The target is DNA gyrase subunit A from Burkholderia multivorans, in a stretch that may be a single domain of the protein. The binder is a minibinder of 83 residues.

Target sequence: LTHRIDVVRRRTVFQLRKAKDRLHLVEGLLIAILDIDEAIQLIRSSDDAATARTRLMDVFDLSELQATYILDLQLPRLTKFSRLELEAERDELKERIDYLESLLADEAKLRELVASELEATAEIIATPRRTVLI

Starting binder sequence: HLSEEEKERKLRRLERVYESFREHMPAILARARAKIARVRREEGGSEEGREKVRELEERLERYKKADRRTKREFERKFAEIES

Backbone model:
């Protein structure tokens, strides 16, 4: 029981980190597509990646991670992003982050999730994993 | 092909997403304006600084154009779901 709760907690921490990292990248994309023509021109006019990254960070107020991600994209892909679709992803990520944070802040919710997963698998009706709740 | 319930659900989601965009855009514009003010204050005494300010002001105007394009995208998607 304790081992499975620890596994689910570690999974939750990992999922939270991934969601926060993705949210940060999506926020960078939302900034860049506000002036997509300038972003493309800035990338194409720079002599190397390091120069382009510094200029993206300065001109668009992006983090190094955001600028690096944009530089790793193929330019045609950058021009095809839909702002409303990115905004929807931003909102979904925010909701998922709030949920994951609530699991880490409330051990009773985490234990309830473990119990729910055991029930969904329909493994054993009388499982000891539901014996300790806080 | 969509039922009326499915159309209503999609329209409400689209409206919620657009409202979220409208809530965040003022902060983006305010940050751009604050950068213009800072650069003008710190570097506006030189021609290089004044040119940087002009470039930032042109970008602010392009941000406003992007805001209008997003409104048109919303209107287009809204009409597509209704049809």
């Amino acid at each position: 029981l304790t081992h499975r709760i620890d596994v689910v907690r570690r999974r939750t921490v990992f999922q939270l980190r991934k969601a926060k990292d993705r949210l940060h990248l999506v926020e960078g994309l939302l900034i860049a597509i506000l002036d997509i023509d300038e972003a493309i021109q800035l990338i194409r006019s720079s002599d190397d990646a390091a120069t382009a990254r510094t200029r993206l960070m300065d001109v668009f107020d992006l983090s190094e991670l955001q600028a690096t991600y944009i530089l790793d994209l193929q330019l045609p892909r950058l021009t095809k992003f839909s702002r409303l679709e990115l905004e929807a992803e931003r909102d979904e990520l925010k909701e998922r982050i709030d949920y994951l944070e609530s699991l880490l802040a409330d051990e009773a919710k985490l234990r309830e999730l473990v119990a729910s997963e055991l029930e969904a698998t329909a493994e054993i009706i009388a499982t000891p994993r539901r014996t300790v709740l806080i | 092909h969509l039922s009326e319930e499915e159309k209503e659900r999609k329209l409400r989601r689209l409206e919620r997403v657009y409202e979220s965009f409208r809530e965040h855009m003022p902060a983006i514009l305010a940050r751009a304006r604050a950068k213009i003010a800072r650069v003008r204050r710190e570097e506006g005494g030189s021609e290089e600084g004044r040119e940087k300010v002009r470039e930032l002001e042109e970008r602010l105007e392009r941000y406003k154009k992007a805001d209008r394009r997003t409104k048109r995208e919303f209107e287009r998607k809204f009409a597509e779901i209704e049809s």

The structures and the outcomes below were all computed, not measured, so every statement about binding is a prediction from modelled complexes.

The first variant carried the edit T70I, and it was expected to hurt binding. Thr70 sits on the binder's second helix, where it rested against the target's Arg83 and Leu84. With isoleucine there, the model no longer gave a placement that could be trusted, so there are no new contacts to read. Isoleucine is larger than threonine and has no hydroxyl group, and one possible reason for the loss is that such a side chain suits the neighborhood of a charged arginine less well. The starting design remained the best so far.

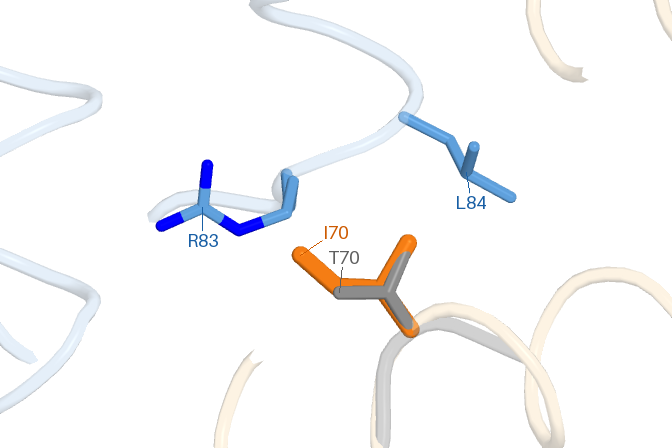
T70I on the binder, laid onto the earlier design's pose, with the old side chain in gray, the new one in orange and the target's Arg83 and Leu84 in blue. Here and below, any dashes link polar atoms that lie close in one sampled model; the text counts only contacts that most of the models share.

The next variant, H24F, was expected to help, and it became the best design so far. Residue 24 lies on the binder's first helix. As histidine it hydrogen-bonded to the target's Arg90 and lay against it. As phenylalanine it gave up the hydrogen bond, kept its contact with Arg90 and reached two more target residues, Glu27 and Leu30. Its neighbors shifted too. Binder Arg16 gained salt bridges with the target's Asp91 and Glu95, and the backbone of Ser20 gained a hydrogen bond to Arg90. In exchange, Val17 lost Leu84, Phe21 lost Arg83, and Ser20 lost its hydrogen bond to Asp91. The likely benefit is the broader nonpolar contact made by the aromatic ring, which can sit against both a leucine and an arginine.

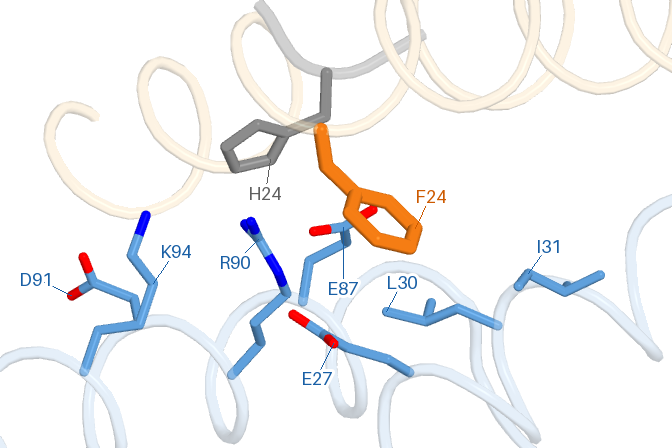
H24F on the binder, with the target's Glu27, Leu30 and Arg90 among the residues drawn.

I28V came next, made from the design with Phe24, and binding was expected to stay about the same. Ile28 is on the first helix, where it was in contact with the target's Ile31. The shorter valine only grazed Ile31 and Leu34. Elsewhere, binder Phe21 regained contact with Arg83 and Lys35 added a salt bridge with Asp58, while Arg31 lost its hydrogen bond to the backbone of Asp61. These gains may have offset the thinner contact at position 28. The edit was not carried forward.

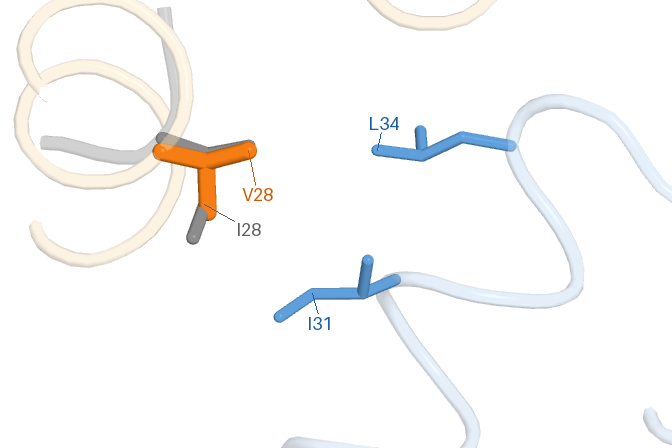
I28V on the binder, beside the target's Ile31 and Leu34.

The fourth variant joined two edits, E23D/E73K, and was expected to hurt. Position 23 is on the first helix and position 73 on the second. Glu23 had a salt bridge with the target's Lys94; aspartate kept it and added another with Arg90. At position 73, lysine still lay against Leu84, as glutamate had. The listed contacts therefore do not explain the decline. The reversal of charge at position 73 is one candidate, but the two edits were tested together and neither can be blamed alone. The design with Phe24 stayed in front.

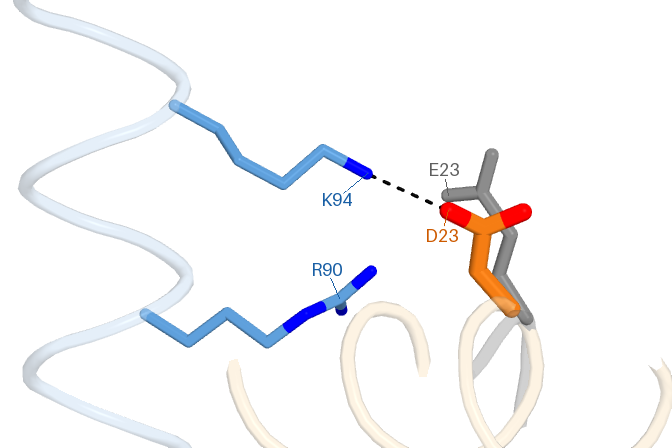
E23D on the binder, near the target's Arg90 and Lys94.

R13F/S20A changed two positions on the first helix, and it was expected to hurt badly. Arg13 had formed a salt bridge with the target's Glu92, and Ser20 had hydrogen-bonded to Arg90 through both its backbone and its side chain. The model placed neither replacement with confidence. Phenylalanine cannot pair with an acid and alanine has no side-chain hydroxyl, so the lost polar partnerships are a plausible cause. How the damage divides between the two edits is unknown, and the best design did not change.

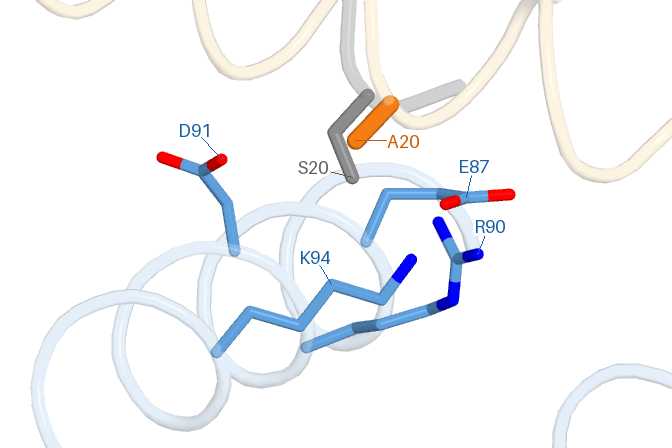
S20A on the binder, with the target's Glu87, Arg90, Asp91 and Lys94.

Attention then returned to position 24 with F24D, which was expected to hurt badly. The phenylalanine had been in contact with the target's Glu27, Leu30 and Arg90, and the model found no dependable placement for aspartate. An acid could in principle attract Arg90, but it offers little to Leu30 and would be repelled by Glu27, which may be why it failed. Phe24 was kept.

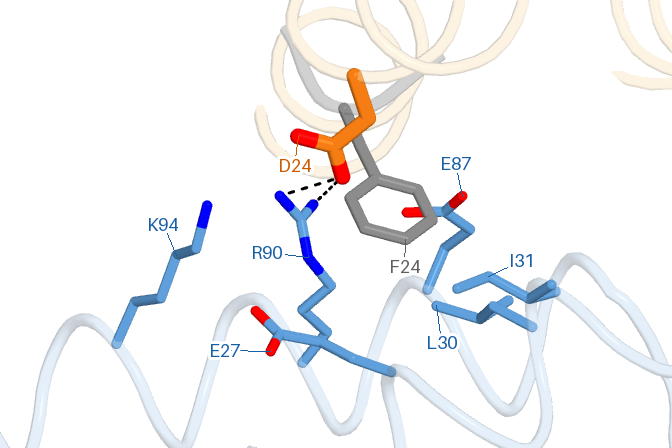
F24D on the binder, with the target's Glu27, Leu30 and Arg90 among the residues drawn.

F24I tested a nonpolar side chain without a ring at the same position, and it too was expected to hurt badly. Again the replacement had no trustworthy pose against Glu27, Leu30 and Arg90. Isoleucine is as greasy as this spot would seem to ask for, so being nonpolar is apparently not enough. The aromatic ring itself may matter, since its flat face can interact favorably with a charged arginine. The best design still carried Phe24.

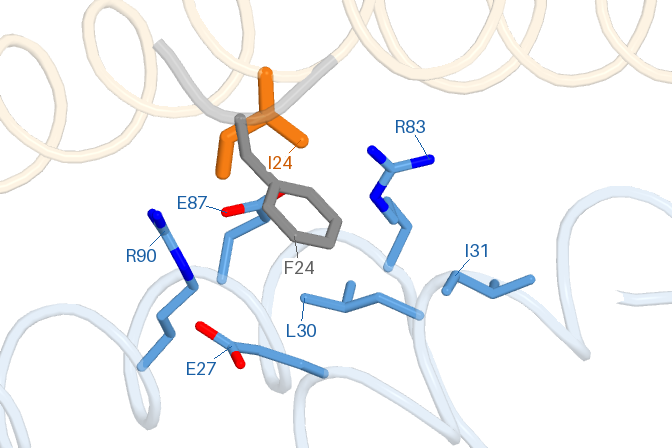
F24I on the binder, with the target's Glu27, Leu30 and Arg90 among the residues drawn.

F24L put the other common branched aliphatic residue there, and the expected effect was once more a large loss. Leucine bends differently from isoleucine, yet the model could not place it confidently either. The result fits the same inference: at this position an aliphatic side chain does not stand in for the ring. Phe24 remained.

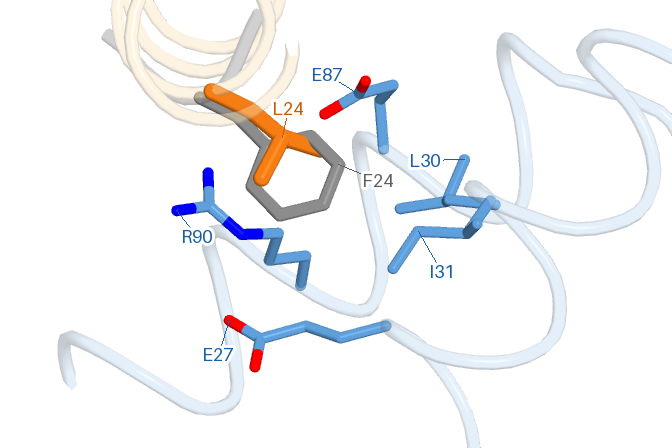
F24L on the binder, with the target's Glu27, Leu30 and Arg90 among the residues drawn.

The ninth variant, F21D/E73K, was expected to hurt badly. Phe21, on the first helix, had rested against the target's Glu87, and Glu73, on the second, against Leu84. Neither new side chain was placed with confidence. Aspartate at 21 gives up a large nonpolar surface and brings a negative charge toward Glu87, so repulsion is a reasonable suspect. The lysine at 73 came along with it, however, and its share cannot be separated. The best design was unchanged.

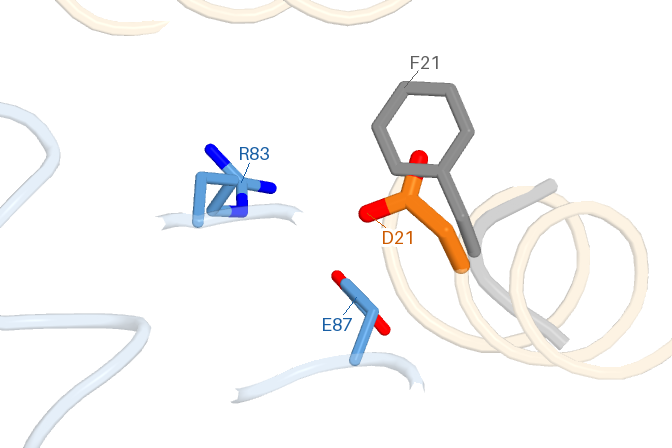
F21D on the binder, laid onto the earlier design's pose, with the target's Arg83 and Glu87.

R13K/D67G was expected to help, and it replaced the best design so far. At position 13 the salt bridge between arginine and Glu92 gave way to a slight contact between lysine and the target's Asp91 and Glu92. Position 67, on the second helix, had no steady contact with the target before or after, and binder Lys77 lost its contact with Leu84. On paper the interface became thinner, so the contacts do not account for the gain. Lysine does keep a positive charge near the acids, which may explain why the change at 13 was tolerated. The improvement belongs to the pair, and both edits were carried forward.

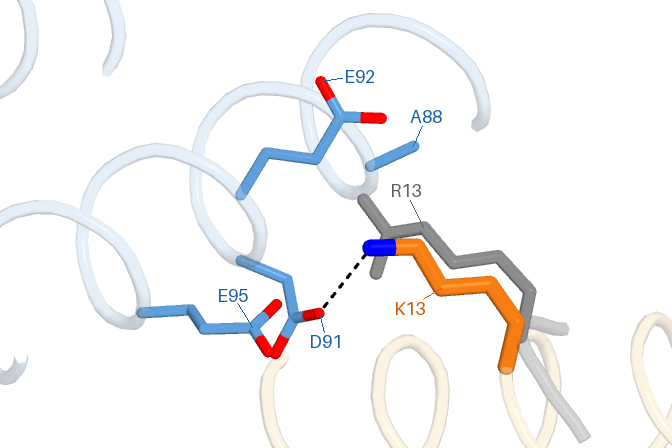
R13K on the binder, with the target's Asp91 and Glu92 among the residues drawn.

E23Q/R31Q, built on that new design, was expected to hurt. Both positions are on the first helix, and both edits swapped a charged side chain for a neutral one. Glu23 lost its salt bridge with the target's Lys94, and glutamine made no steady contact in its place. Arg31 had hydrogen-bonded to the backbone of Asp61; glutamine there touched Asp61 only lightly. Losing charge beside oppositely charged target residues is the likely cost, though the pair does not show which loss mattered more. The edits were dropped.

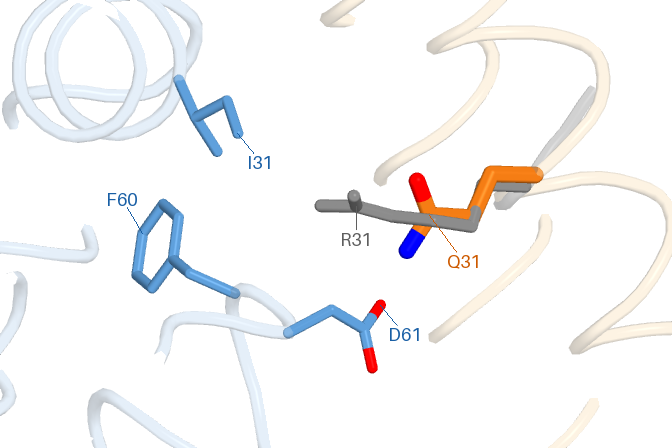
R31Q on the binder, with the target's Ile31, Phe60 and Asp61.

S20T made a small change on the first helix, but it was expected to hurt badly. The backbone at position 20 still hydrogen-bonded to the target's Arg90. The side-chain hydrogen bond that serine had made to Arg90 was gone, and threonine lay against Asp91 instead. Threonine keeps the hydroxyl but adds a methyl group, so the extra bulk may be what this spot cannot absorb. Ser20 stayed in the best design.

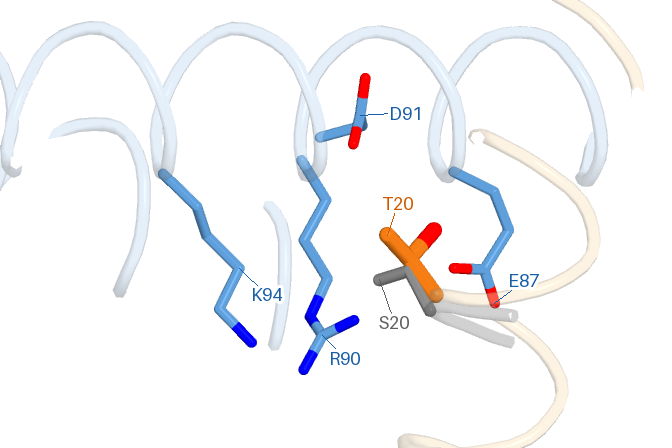
S20T on the binder, with the target's Glu87, Arg90, Asp91 and Lys94.

R16K/Y63V, with one edit on each helix, was expected to hurt. Arg16 had held salt bridges with both Asp91 and Glu95 of the target, and lysine kept only the one with Glu95. Tyr63 had covered Leu34 and Asp35, and the smaller valine reached only Leu34. Nearby, binder Arg59 exchanged its salt bridge with Glu38 for contact with Phe60. Both edited positions lost a partner, which fits the decline without showing which loss weighed more. Neither edit was kept.

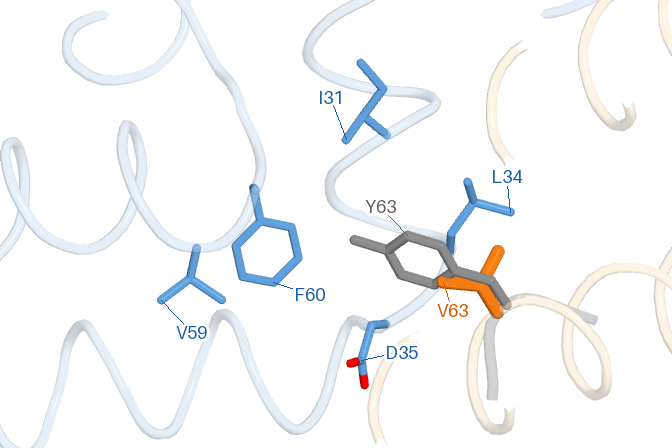
Y63V on the binder, with the target's Leu34 and Asp35 among the residues drawn.

P26E was expected to help, and it became the new best design. Position 26 is in the first helix but had no steady contact with the target, either as proline or as glutamate. The reason probably lies within the binder: proline fits poorly inside a helix, whereas glutamate is at ease there, so the edit may steady the helix that carries much of the interface. It was carried forward.

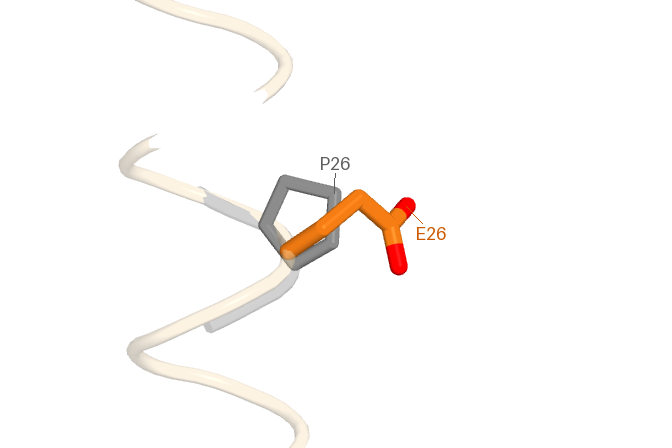
P26E on the binder, where no target residue is close enough to be drawn.

E73K/F74M altered two neighbors on the second helix and was expected to hurt badly. Glu73 and Phe74 had both rested against the target's Leu84. Lysine lost that contact and methionine kept it, while Ile28, on the other helix, lost its contact with Leu34. The lost nonpolar contact may be part of the cost. Because the edits were made together, it stays open whether the lysine, the methionine or both did the harm. The best design stood.

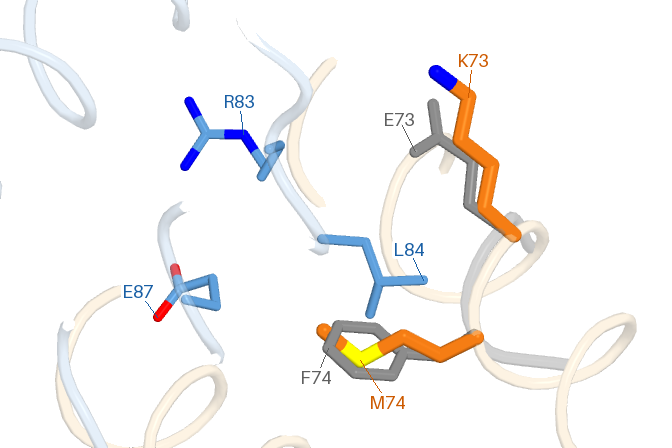
E73K/F74M on the binder, with the target's Arg83, Leu84 and Glu87.

K77F, also on the second helix, was expected to hurt badly. Lysine had only brushed the target's Leu84, and phenylalanine settled firmly against it, yet Glu73 lost its own contact with the same leucine. The new ring may simply have taken over surface that was already in use. A fuller contact at one position did not make a better predicted binder, and Lys77 was retained.

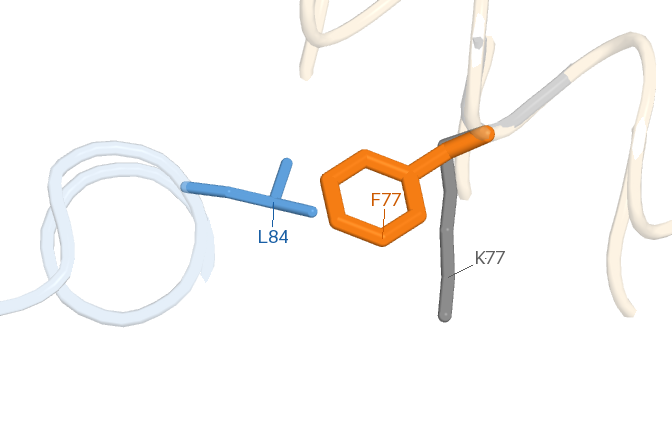
K77F on the binder, beside the target's Leu84.

E48A was expected to leave binding about the same. Residue 48 is on the second helix and had no steady contact with the target before or after the edit. Binder Arg62 gained a salt bridge with the target's Glu38, but that brought no visible advantage. With no direct role at the interface, position 48 appears free to vary, at least between these two residues. The edit was not adopted.

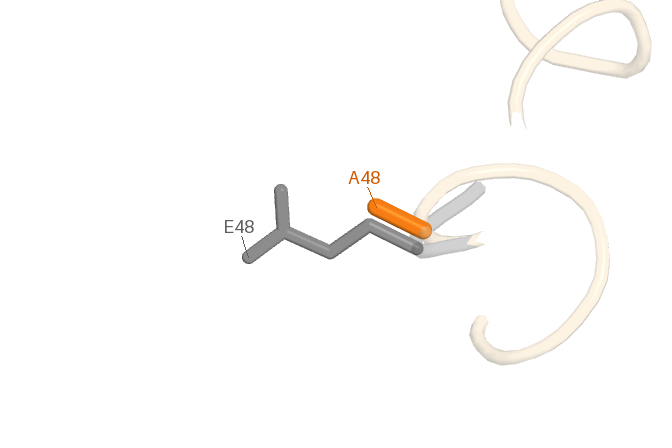
E48A on the binder, where no target residue is close enough to be drawn.

The best design overall was therefore the one that combined H24F, R13K/D67G and P26E, and it was expected to bind far better than the starting design.

Final binder sequence: HLSEEEKERKLRKLERVYESFREFMEAILARARAKIARVRREEGGSEEGREKVRELEERLERYKKAGRRTKREFERKFAEIES

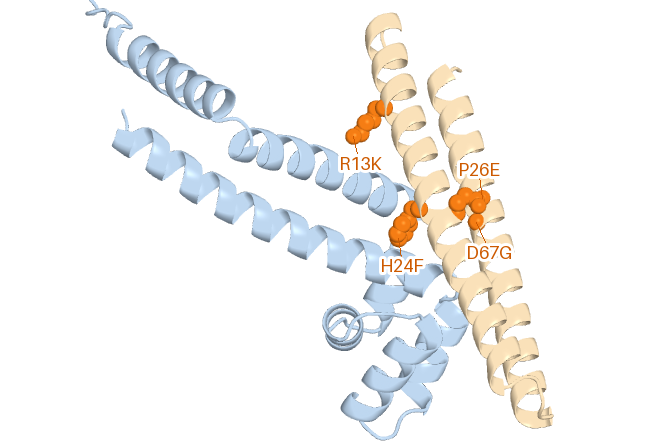
The whole final complex, with the target in pale blue, the binder in pale orange and the side chains that differ from the start shown as orange spheres.

For this target, the predictions favor a first helix that presents an aromatic side chain at position 24, against the target's Glu27, Leu30 and Arg90. Phenylalanine was preferred to histidine, and aspartate, isoleucine and leucine all fared far worse than phenylalanine. Position 20 is best left as serine, small and able to hydrogen-bond to Arg90: threonine alone was costly, and alanine failed in company with another edit.

Around these residues, charge should complement the target. Positive side chains at binder positions 13 and 16 face the acids Asp91, Glu92 and Glu95. Lysine was acceptable at 13 as part of a helpful pair, while at 16 arginine looks the safer choice, though lysine there was tested only alongside Y63V. Glu23 near Lys94 and Arg31 near Asp61 also seem worth keeping charged, with the same caution about paired edits.

Nonpolar contact matters around the target's Leu34 and Leu84. Tyr63 and Phe74 are sensible to keep, as is Phe21 beside Glu87, although each was changed only together with another residue. Position 28 accepted either isoleucine or valine. On the second helix, Thr70 was preferred to isoleucine and Lys77 to phenylalanine, so adding greasy bulk near Leu84 is best avoided. Lysine at 73 appeared in three losing combinations and never alone, which makes it suspect but not proven harmful.

Positions away from the target still count. Replacing a proline within the first helix was expected to help without any new contact, so a sound helix deserves as much care as the surface it presents.